Nanobody substitutions at a site on UDP-N-acetylglucosamine pyrophosphorylase

Target, from the Terrabacteria group (possibly one domain of the enzyme): MHIGNFVEIKKSRLGRETKVGHFSYLGDATIGRNVNIGAGTITCNYDGVQKHPTFIGDDAFIGSDSMLIAPVRIGARAITGAGSVVNHDVPPDMLAVGAPARLRAKKR

Starting nanobody: QVQLQESGGGLVQAGGSLRLSCAAAGRTSSIHSVGWFRQAPGKEREFVGTMDWSDGSTYYADSVKGRFIISRDNAKNTVYLQMNSLKPEDTAVYYCAALVRFPGGDGMGKYWGQGTQVTVSS

Folding the sequences together gives this model.
């Protein structure tokens, strides 16, 4: 597991081989193994009233500058595009892109 | 709750230097760290470097390490990005951002400045 500089992690669990990019905040998050959390990623876990959880499945790739609007579940091997605002669950193996994010099939 | 304003951008020849400023206002005592990012036309925003607000420690992306220096003036709540030995590929809009703690430890937010254009001509 590799944690970048200037990262804040609260009330969260991170699996083996997961990497967290610099300048990121993870709160109330349960994150699987071998996940990439891009630099500048924020779990938006507080709505002004209460905190909400974020779940990220194994092998997911969270693009730089992603904003994850809790409560949210990002499925295994899912990808968020850089700069995305993810305000709905992302199924396993899917791509979510945009602000607000929209689902797409992953393409190579 | 935190407002950021960049300044100091402009046109400079390759090999030259510029100093960018990021002035912070508002609840500056709640700042965790300040980061610099840049975005060239047609490219994704990329991380440049960051500074811890409490102890001033810094970290830089490999592409700028040794050429860019982040510093801070505590009295003015201002973070600087000194850019030396500039190259055409450093041309981008530069943004500062702050990670800020919410009251009561209820999470963090990210706040951005408006950006300042840096153009490096050959």
């Amino acid at each position: 597991m590799h944690i970048g500089n200037f990262v804040e992690i609260k009330k969260s669990r991170l699996g083996r081989e997961t990497k967290v990019g610099h300048f990121s905040y993870l709160g109330d998050a349960t994150i699987g193994r071998n996940v990439n959390i891009g630099a500048g990623t924020i779990t938006c876990n507080y709505d002004g009233v209460q905190k909400h959880p974020t779940f990220i499945g194994d092998d997911a790739f969270i693009g730089s500058d992603s904003m994850l609007i809790a409560p949210v579940r990002i499925g295994a091997r899912a990808i968020t595009g850089a700069g995305s605002v993810v305000n709905h669950d992302v199924p396993p193996d899917m791509l979510a892109v945009g602000a607000p994010a929209r689902l797409r099939a992953k393409k190579r | 709750q935190v407002q950021l304003q960049e300044s100091g951008g402009g046109l400079v020849q390759a090999g030259g230097s510029l100093r960018l400023s990021c002035a912070a206002a508002g609840r500056t005592s709640s700042i965790h760290s300040v980061g610099w990012f840049r975005q060239a036309p047609g490219k994704e925003r990329e991380f440049v470097g960051t500074m811890d607000w409490s102890d001033g420690s810094t970290y830089y992306a490999d592409s700028v390490k040794g050429r860019f220096i982040i510093s801070r003036d505590n009295a003015k709540n201002t973070v600087y990005l000194q850019m030396n030995s500039l190259k055409p590929e450093d041309t981008a809009v530069y943004y500062c951002a702050a990670l800020v703690r919410f009251p009561g430890g209820d999470g963090m937010g990210k706040y951005w400045g408006q950006g300042t254009q840096v153009t490096v001509s050959s």

The site on this UDP-N-acetylglucosamine pyrophosphorylase spanned strands and loops. Target Phe6, His22, Phe23, Tyr25, Ile42 and Tyr46 offered aromatic and nonpolar surface, while target Glu8, Lys10, Lys51 and Asp65 supplied charges.

All structures and outcomes here were computed, not measured. Numbering is sequential along each chain rather than by an antibody scheme, and residues belong to the nanobody unless marked as the target's. Each variant was made from and compared with the working design, meaning the best one so far.

1. L99V+G105W changed CDR3, where Leu99 rested against target Phe23 and Ile42 and Gly105 grazed target Lys10 and Lys51. The pair was computed to be unfavorable and was dropped. No reliable complex emerged, so lost packing from the shorter valine was only a possible cause.

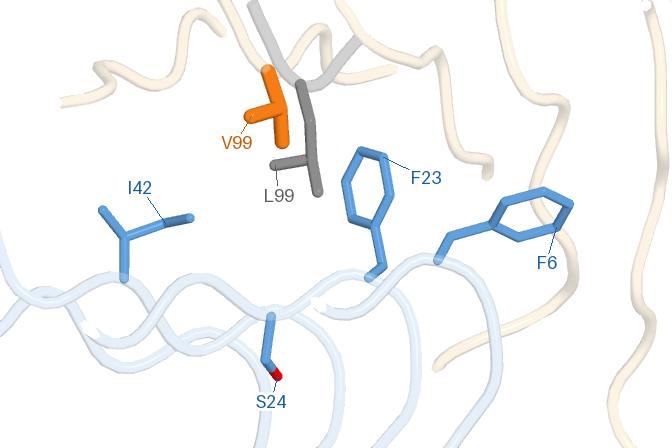
L99V beside target Phe6, Phe23 and Ile42, with the old side chain gray, the new one orange and target residues blue. These views use one predicted model apiece and draw its polar contacts as dashes; a bond that most other predictions lack is treated as absent in the text.

2. T50R+G105Q+D106E altered Gly105, CDR2 Thr50 on target Phe6, and CDR3 Asp106, which touched target Tyr46 and formed a salt bridge with target Lys51. Predicted affinity decreased. The binding geometry was uncertain, but a long, charged arginine may have suited the aromatic patch poorly.

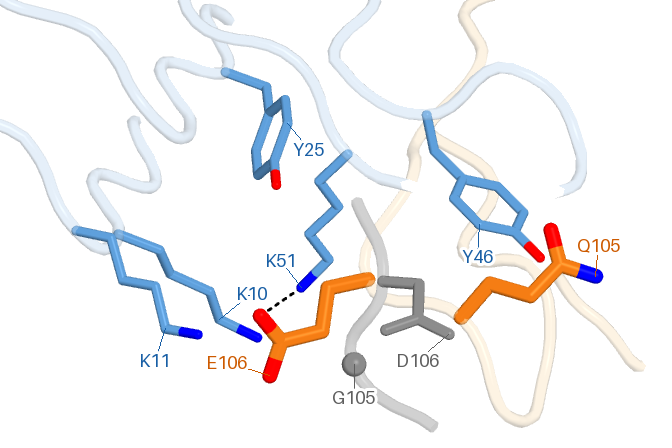
D106E and G105Q with target Lys10, Tyr46 and Lys51.

3. D52E+S57R+G107D replaced CDR2 Asp52, which lay against target Phe6, Ser57, which brushed the same ring, and CDR3 Gly107, which skimmed target Tyr25 and Asn45. The result was a predicted loss. There were no trustworthy new contacts to explain it.

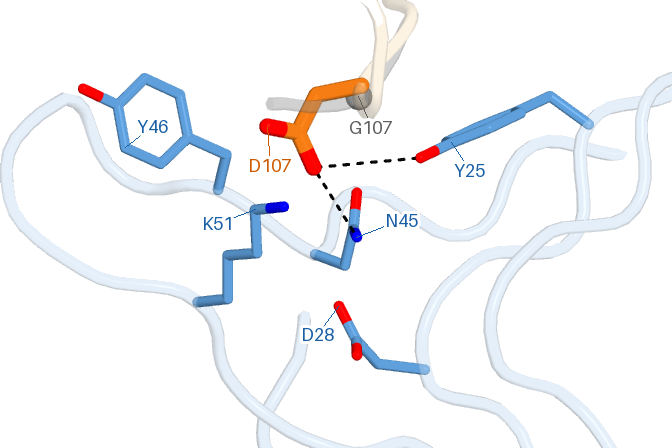
G107D with target Tyr25, Asp28 and Asn45.

4. T50R+Y59W+L99F enlarged Thr50 on target Phe6, CDR2 Tyr59 on target Asn5, Phe6 and His22, and Leu99 on target Phe23 and Ile42. The combination was expected to hurt. The nanobody could not be placed reliably, perhaps because the added bulk crowded surfaces that already met.

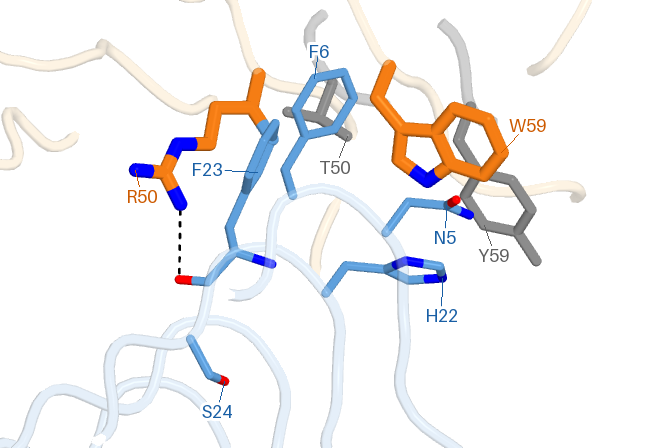
Y59W and T50R with target Asn5, Phe6, His22 and Phe23.

5. V34A+D52R+R101V changed Asp52 on target Phe6, along with CDR1 Val34 and CDR3 Arg101, which just reached target Phe23 and Glu8, respectively. Predicted affinity fell, and the model was too uncertain to say why. The starting sequence remained the working design.

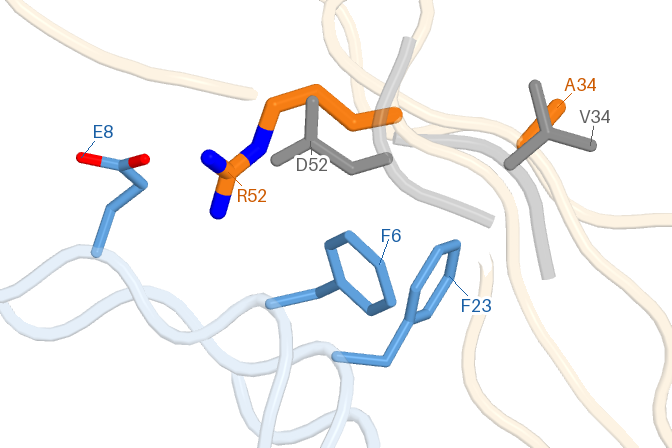
D52R and V34A with target Phe6, Glu8 and Phe23.

6. T50A+S57Y+A97G+M108L involved Thr50 and Ser57 at target Phe6 and, in CDR3, Ala97 on target Phe23 and Met108 on target Glu8 and Tyr25. This was a predicted gain and became the working design. Ala50 met both target phenylalanines, while Tyr57 lay against target Phe6 and hydrogen-bonded to target Asn5. Leu108 kept the methionine's partners, and Gly97 only grazed target Phe23. In the framework, Arg45 gained a backbone hydrogen bond to target Ser64, and Trp112 a hydrogen bond to target Asp65. Smaller side chains may have let the target's rings settle in, though no substitution was tested alone.

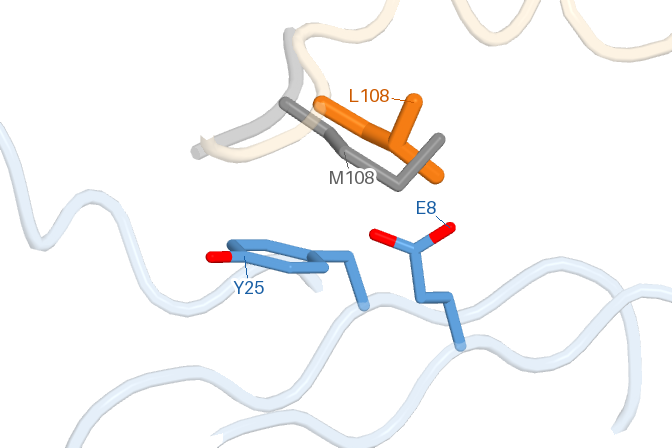
M108L with target Glu8 and Tyr25.

7. V34A+A50V+Y57F trimmed Val34 near target Phe23, enlarged Ala50 against target Phe6 and Phe23, and took the hydroxyl from Tyr57, the partner of target Asn5. Predicted affinity decreased sharply. Without a dependable structure, crowding at position 50 and a lost hydrogen bond were both plausible causes.

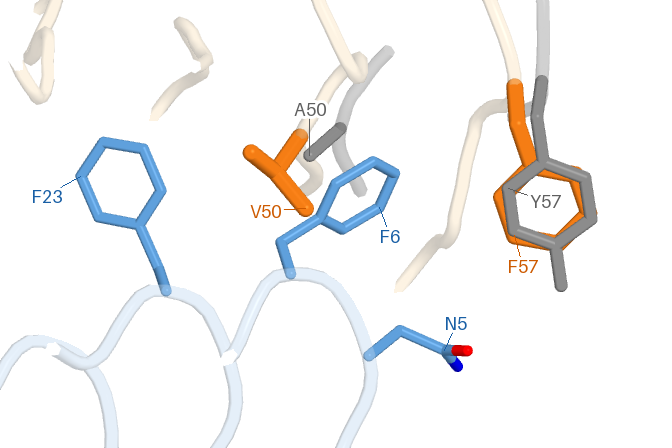
A50V and Y57F with target Asn5, Phe6 and Phe23.

8. S33A+Y59H changed CDR1 Ser33, in light contact with target Phe6 and Phe23, and Tyr59, which covered target Asn5, Phe6 and His22. The pair was computed to be favorable and was kept. Ala33 remained peripheral. His59 gave up target His22 but still touched the other two and added a hydrogen bond to target Asn5, which may have compensated.

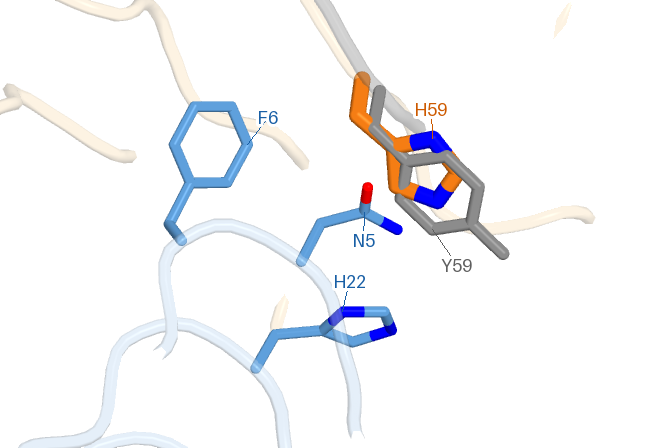
Y59H with target Asn5, Phe6 and His22.

9. D52S+G105D+G109Q replaced Asp52, now only brushing target Phe6, Gly105, now making a backbone hydrogen bond to target Lys10, and CDR3 Gly109, which had no consistent partner. Predicted affinity increased, and all three were carried forward. Asp105 leaned on target Tyr46 and formed a salt bridge with target Lys51, while Asp106 picked up a backbone hydrogen bond to target Lys10. Ser52 and Gln109 added no contacts, so an extra acid near the lysines was the likeliest explanation.

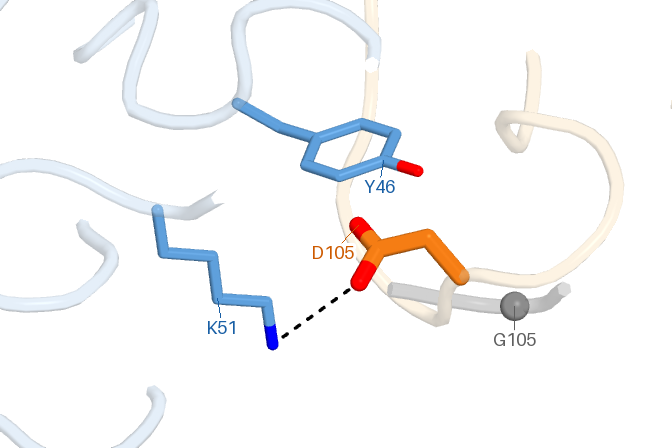
G105D with target Tyr46 and Lys51.

10. A33G+G35A+A50S+L99F surrounded target Phe23, which Ala50 and Leu99 pressed against and CDR1 Ala33 and Gly35 touched lightly. A large predicted loss followed, with no credible binding geometry. Added bulk or a polar hydroxyl beside the ring could have been responsible.

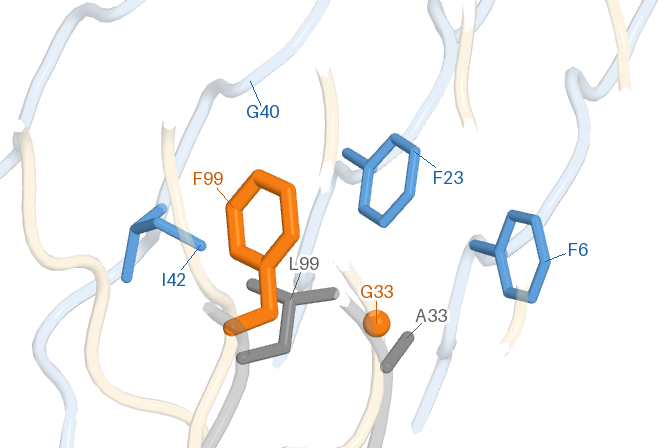
L99F and A33G with target Phe6, Phe23 and Ile42.

11. H32N+F102V+D106E changed CDR1 His32, by then just reaching target Glu8, CDR3 Phe102 on target Tyr46, and Asp106, salt-bridged to target Lys10 and Lys51. The set was expected to help and was adopted. Asn32 and Val102 kept similar contacts, whereas Glu106 still touched target Lys10 but lost both salt bridges and the backbone hydrogen bond. These contacts did not explain the gain.

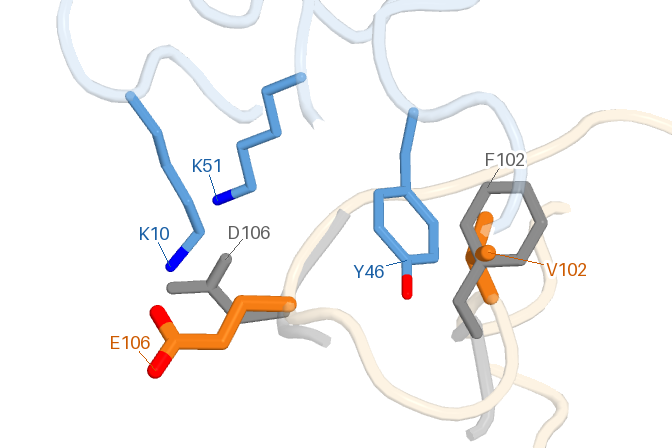
D106E and F102V with target Lys10, Tyr46 and Lys51.

12. A50L+Y57M+K110N replaced Ala50 on the target phenylalanines, Tyr57 on target Asn5 and Phe6, and CDR3 Lys110. That lysine lay along target Ile42, hydrogen-bonded to the backbone of target Gly40 and paired with target Asp65. The variant was computed to be strongly unfavorable. Its contacts were unresolved, but asparagine probably lacked the reach and charge to stand in for lysine.

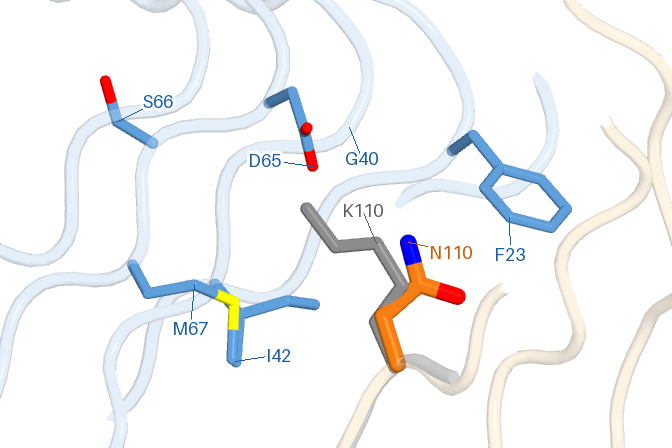
K110N, overlaid on the earlier design's pose, with target Gly40, Ile42 and Asp65.

13. V34I+G35S+A50V modestly enlarged Val34 and Gly35, both at the edge of target Phe23, and Ala50 on target Phe6 and Phe23. Predicted affinity dropped steeply. No reliable complex was found, possibly because this region had little room for even small additions.

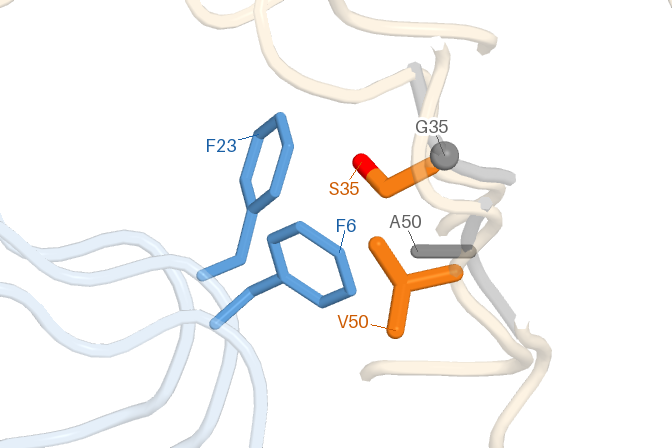
A50V and G35S with target Phe6 and Phe23.

14. A33F+G35Y+A98L put large side chains at Ala33, Gly35 and CDR3 Ala98, all of which grazed target Phe23, with Ala33 also near target Phe6. This was expected to hurt considerably. The model gave no firm placement, but those light contacts may have marked tight spaces rather than cavities to fill.

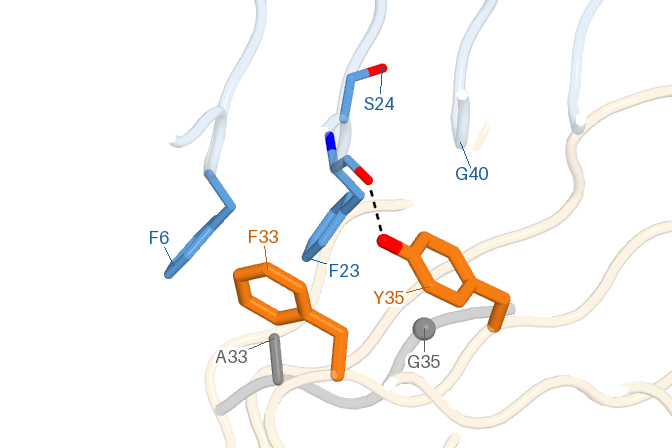
A33F and G35Y with target Phe6, Phe23 and Gly40.

15. N32K+G35S+A50H changed Asn32 and Gly35, marginal contacts of target Glu8 and Phe23 respectively, and Ala50 on both target phenylalanines. The predicted loss was large. New contacts could not be assigned, although crowding of the rings again seemed possible.

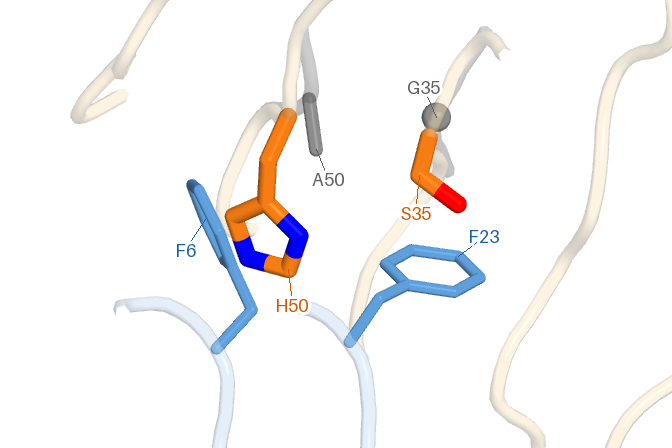
A50H and G35S, overlaid on the earlier design's pose, with target Phe6 and Phe23.

16. M51Q+G107L+K110F altered CDR2 Met51, which skimmed target Phe6, Gly107, which skimmed target Tyr25, and Lys110 at target Gly40, Ile42 and Asp65. Predicted affinity decreased greatly, and the binding geometry was unsettled. Phenylalanine could supply neither of the lysine's polar interactions, which may have contributed.

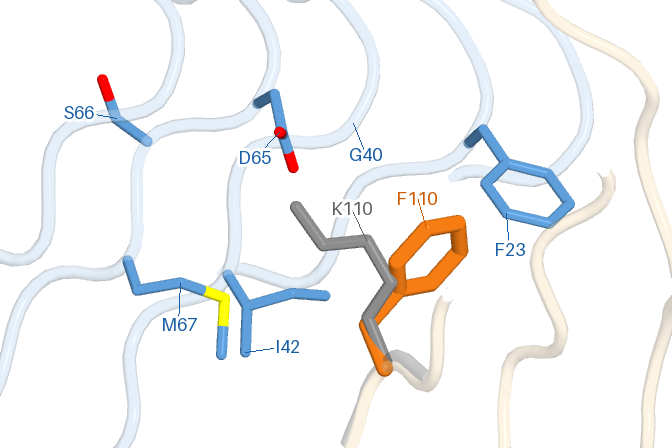
K110F, overlaid on the earlier design's pose, with target Gly40, Ile42 and Asp65.

17. S52Y+H59Y+E106D enlarged Ser52, in faint contact with target Phe6, and restored the starting residues in place of His59, on target Asn5 and Phe6, and Glu106, on target Lys10. The variant was computed to be favorable and became the working design. Tyr52 and Ala33 now sat against target Phe6, and Tyr59 traded the hydrogen bond to target Asn5 for contact with target His22. Asp106 regained both salt bridges and its backbone hydrogen bond. Fuller aromatic packing and charge pairing probably shared the credit.

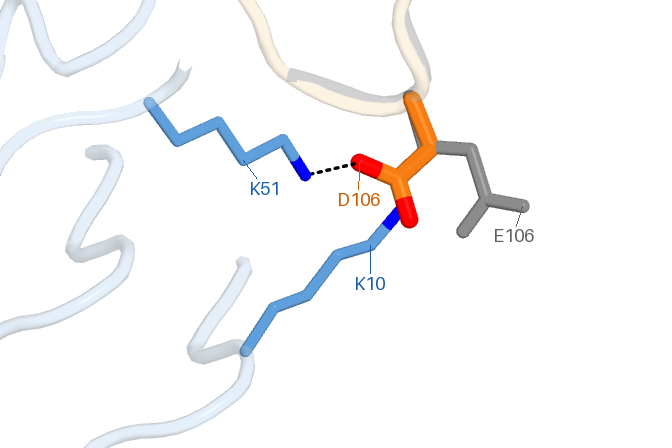
E106D with target Lys10 and Lys51.

18. A50W+D106Y+G107K replaced Ala50 on the target phenylalanines, Asp106 at target Lys10 and Lys51, and Gly107 at the edge of target Tyr25. It brought a large predicted loss and was discarded. No dependable structure resulted, but tryptophan may have been too big, and a more positive loop less suited to the target's lysines.

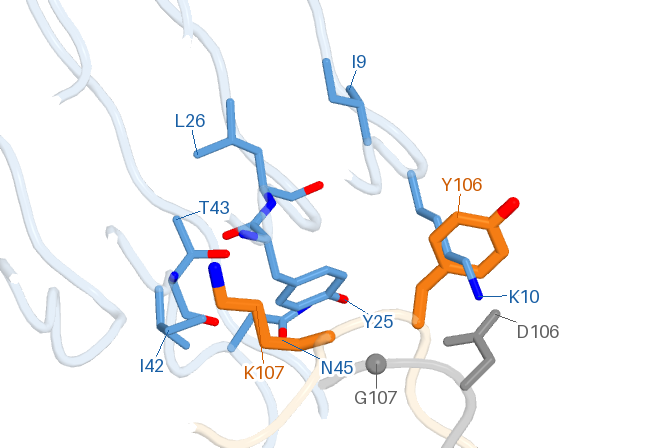
D106Y and G107K, overlaid on the earlier design's pose, with target Lys10, Tyr25 and Asn45.

The best design was variant 17, a large predicted gain over the start: QVQLQESGGGLVQAGGSLRLSCAAAGRTSSINAVGWFRQAPGKEREFVGAMYWSDGYTYYADSVKGRFIISRDNAKNTVYLQMNSLKPEDTAVYYCGALVRVPGDDGLQKYWGQGTQVTVSS

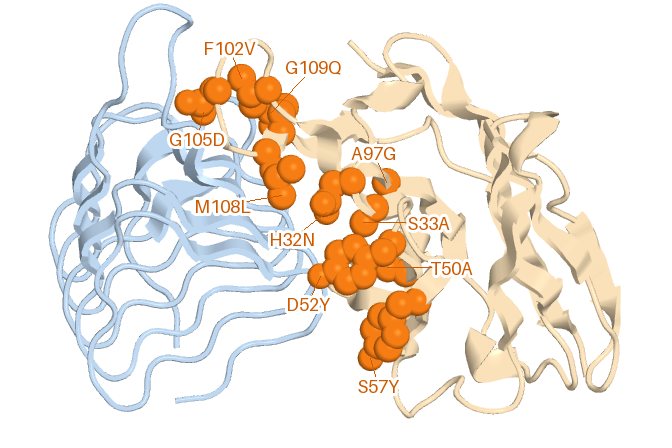
The final complex, with the target pale blue, the nanobody pale orange and side chains that differ from the start as orange spheres.

Overall, the predictions favored a binder that made room for target Phe6 and Phe23 and surrounded them with nonpolar surface. That meant small residues at Ala33, Gly35, Ala50 and Gly97, a medium aliphatic one at Leu99, and rings at Tyr52, Tyr57, Tyr59 and framework Phe37 and Phe47. Nonpolar Val102 and Leu108 covered target Tyr46 and Tyr25, respectively.

Around that core, they favored complementary charges: Asp105 and Asp106 toward the target's Lys10 and Lys51, Arg101 toward target Glu8 (despite lying near target Lys10), and Arg45 and Lys110 toward target Asp65. Hydrogen bonds linked Tyr57 to target Asn5, Glu44 and Arg45 to target Ser64, and Trp112 to target Asp65.

The predictions argued against anything larger than alanine at position 50, side chains at Gly35 or Gly107, and replacing Leu99 or Lys110. Every variant combined substitutions, so these preferences were inferred from recurring patterns rather than isolated effects.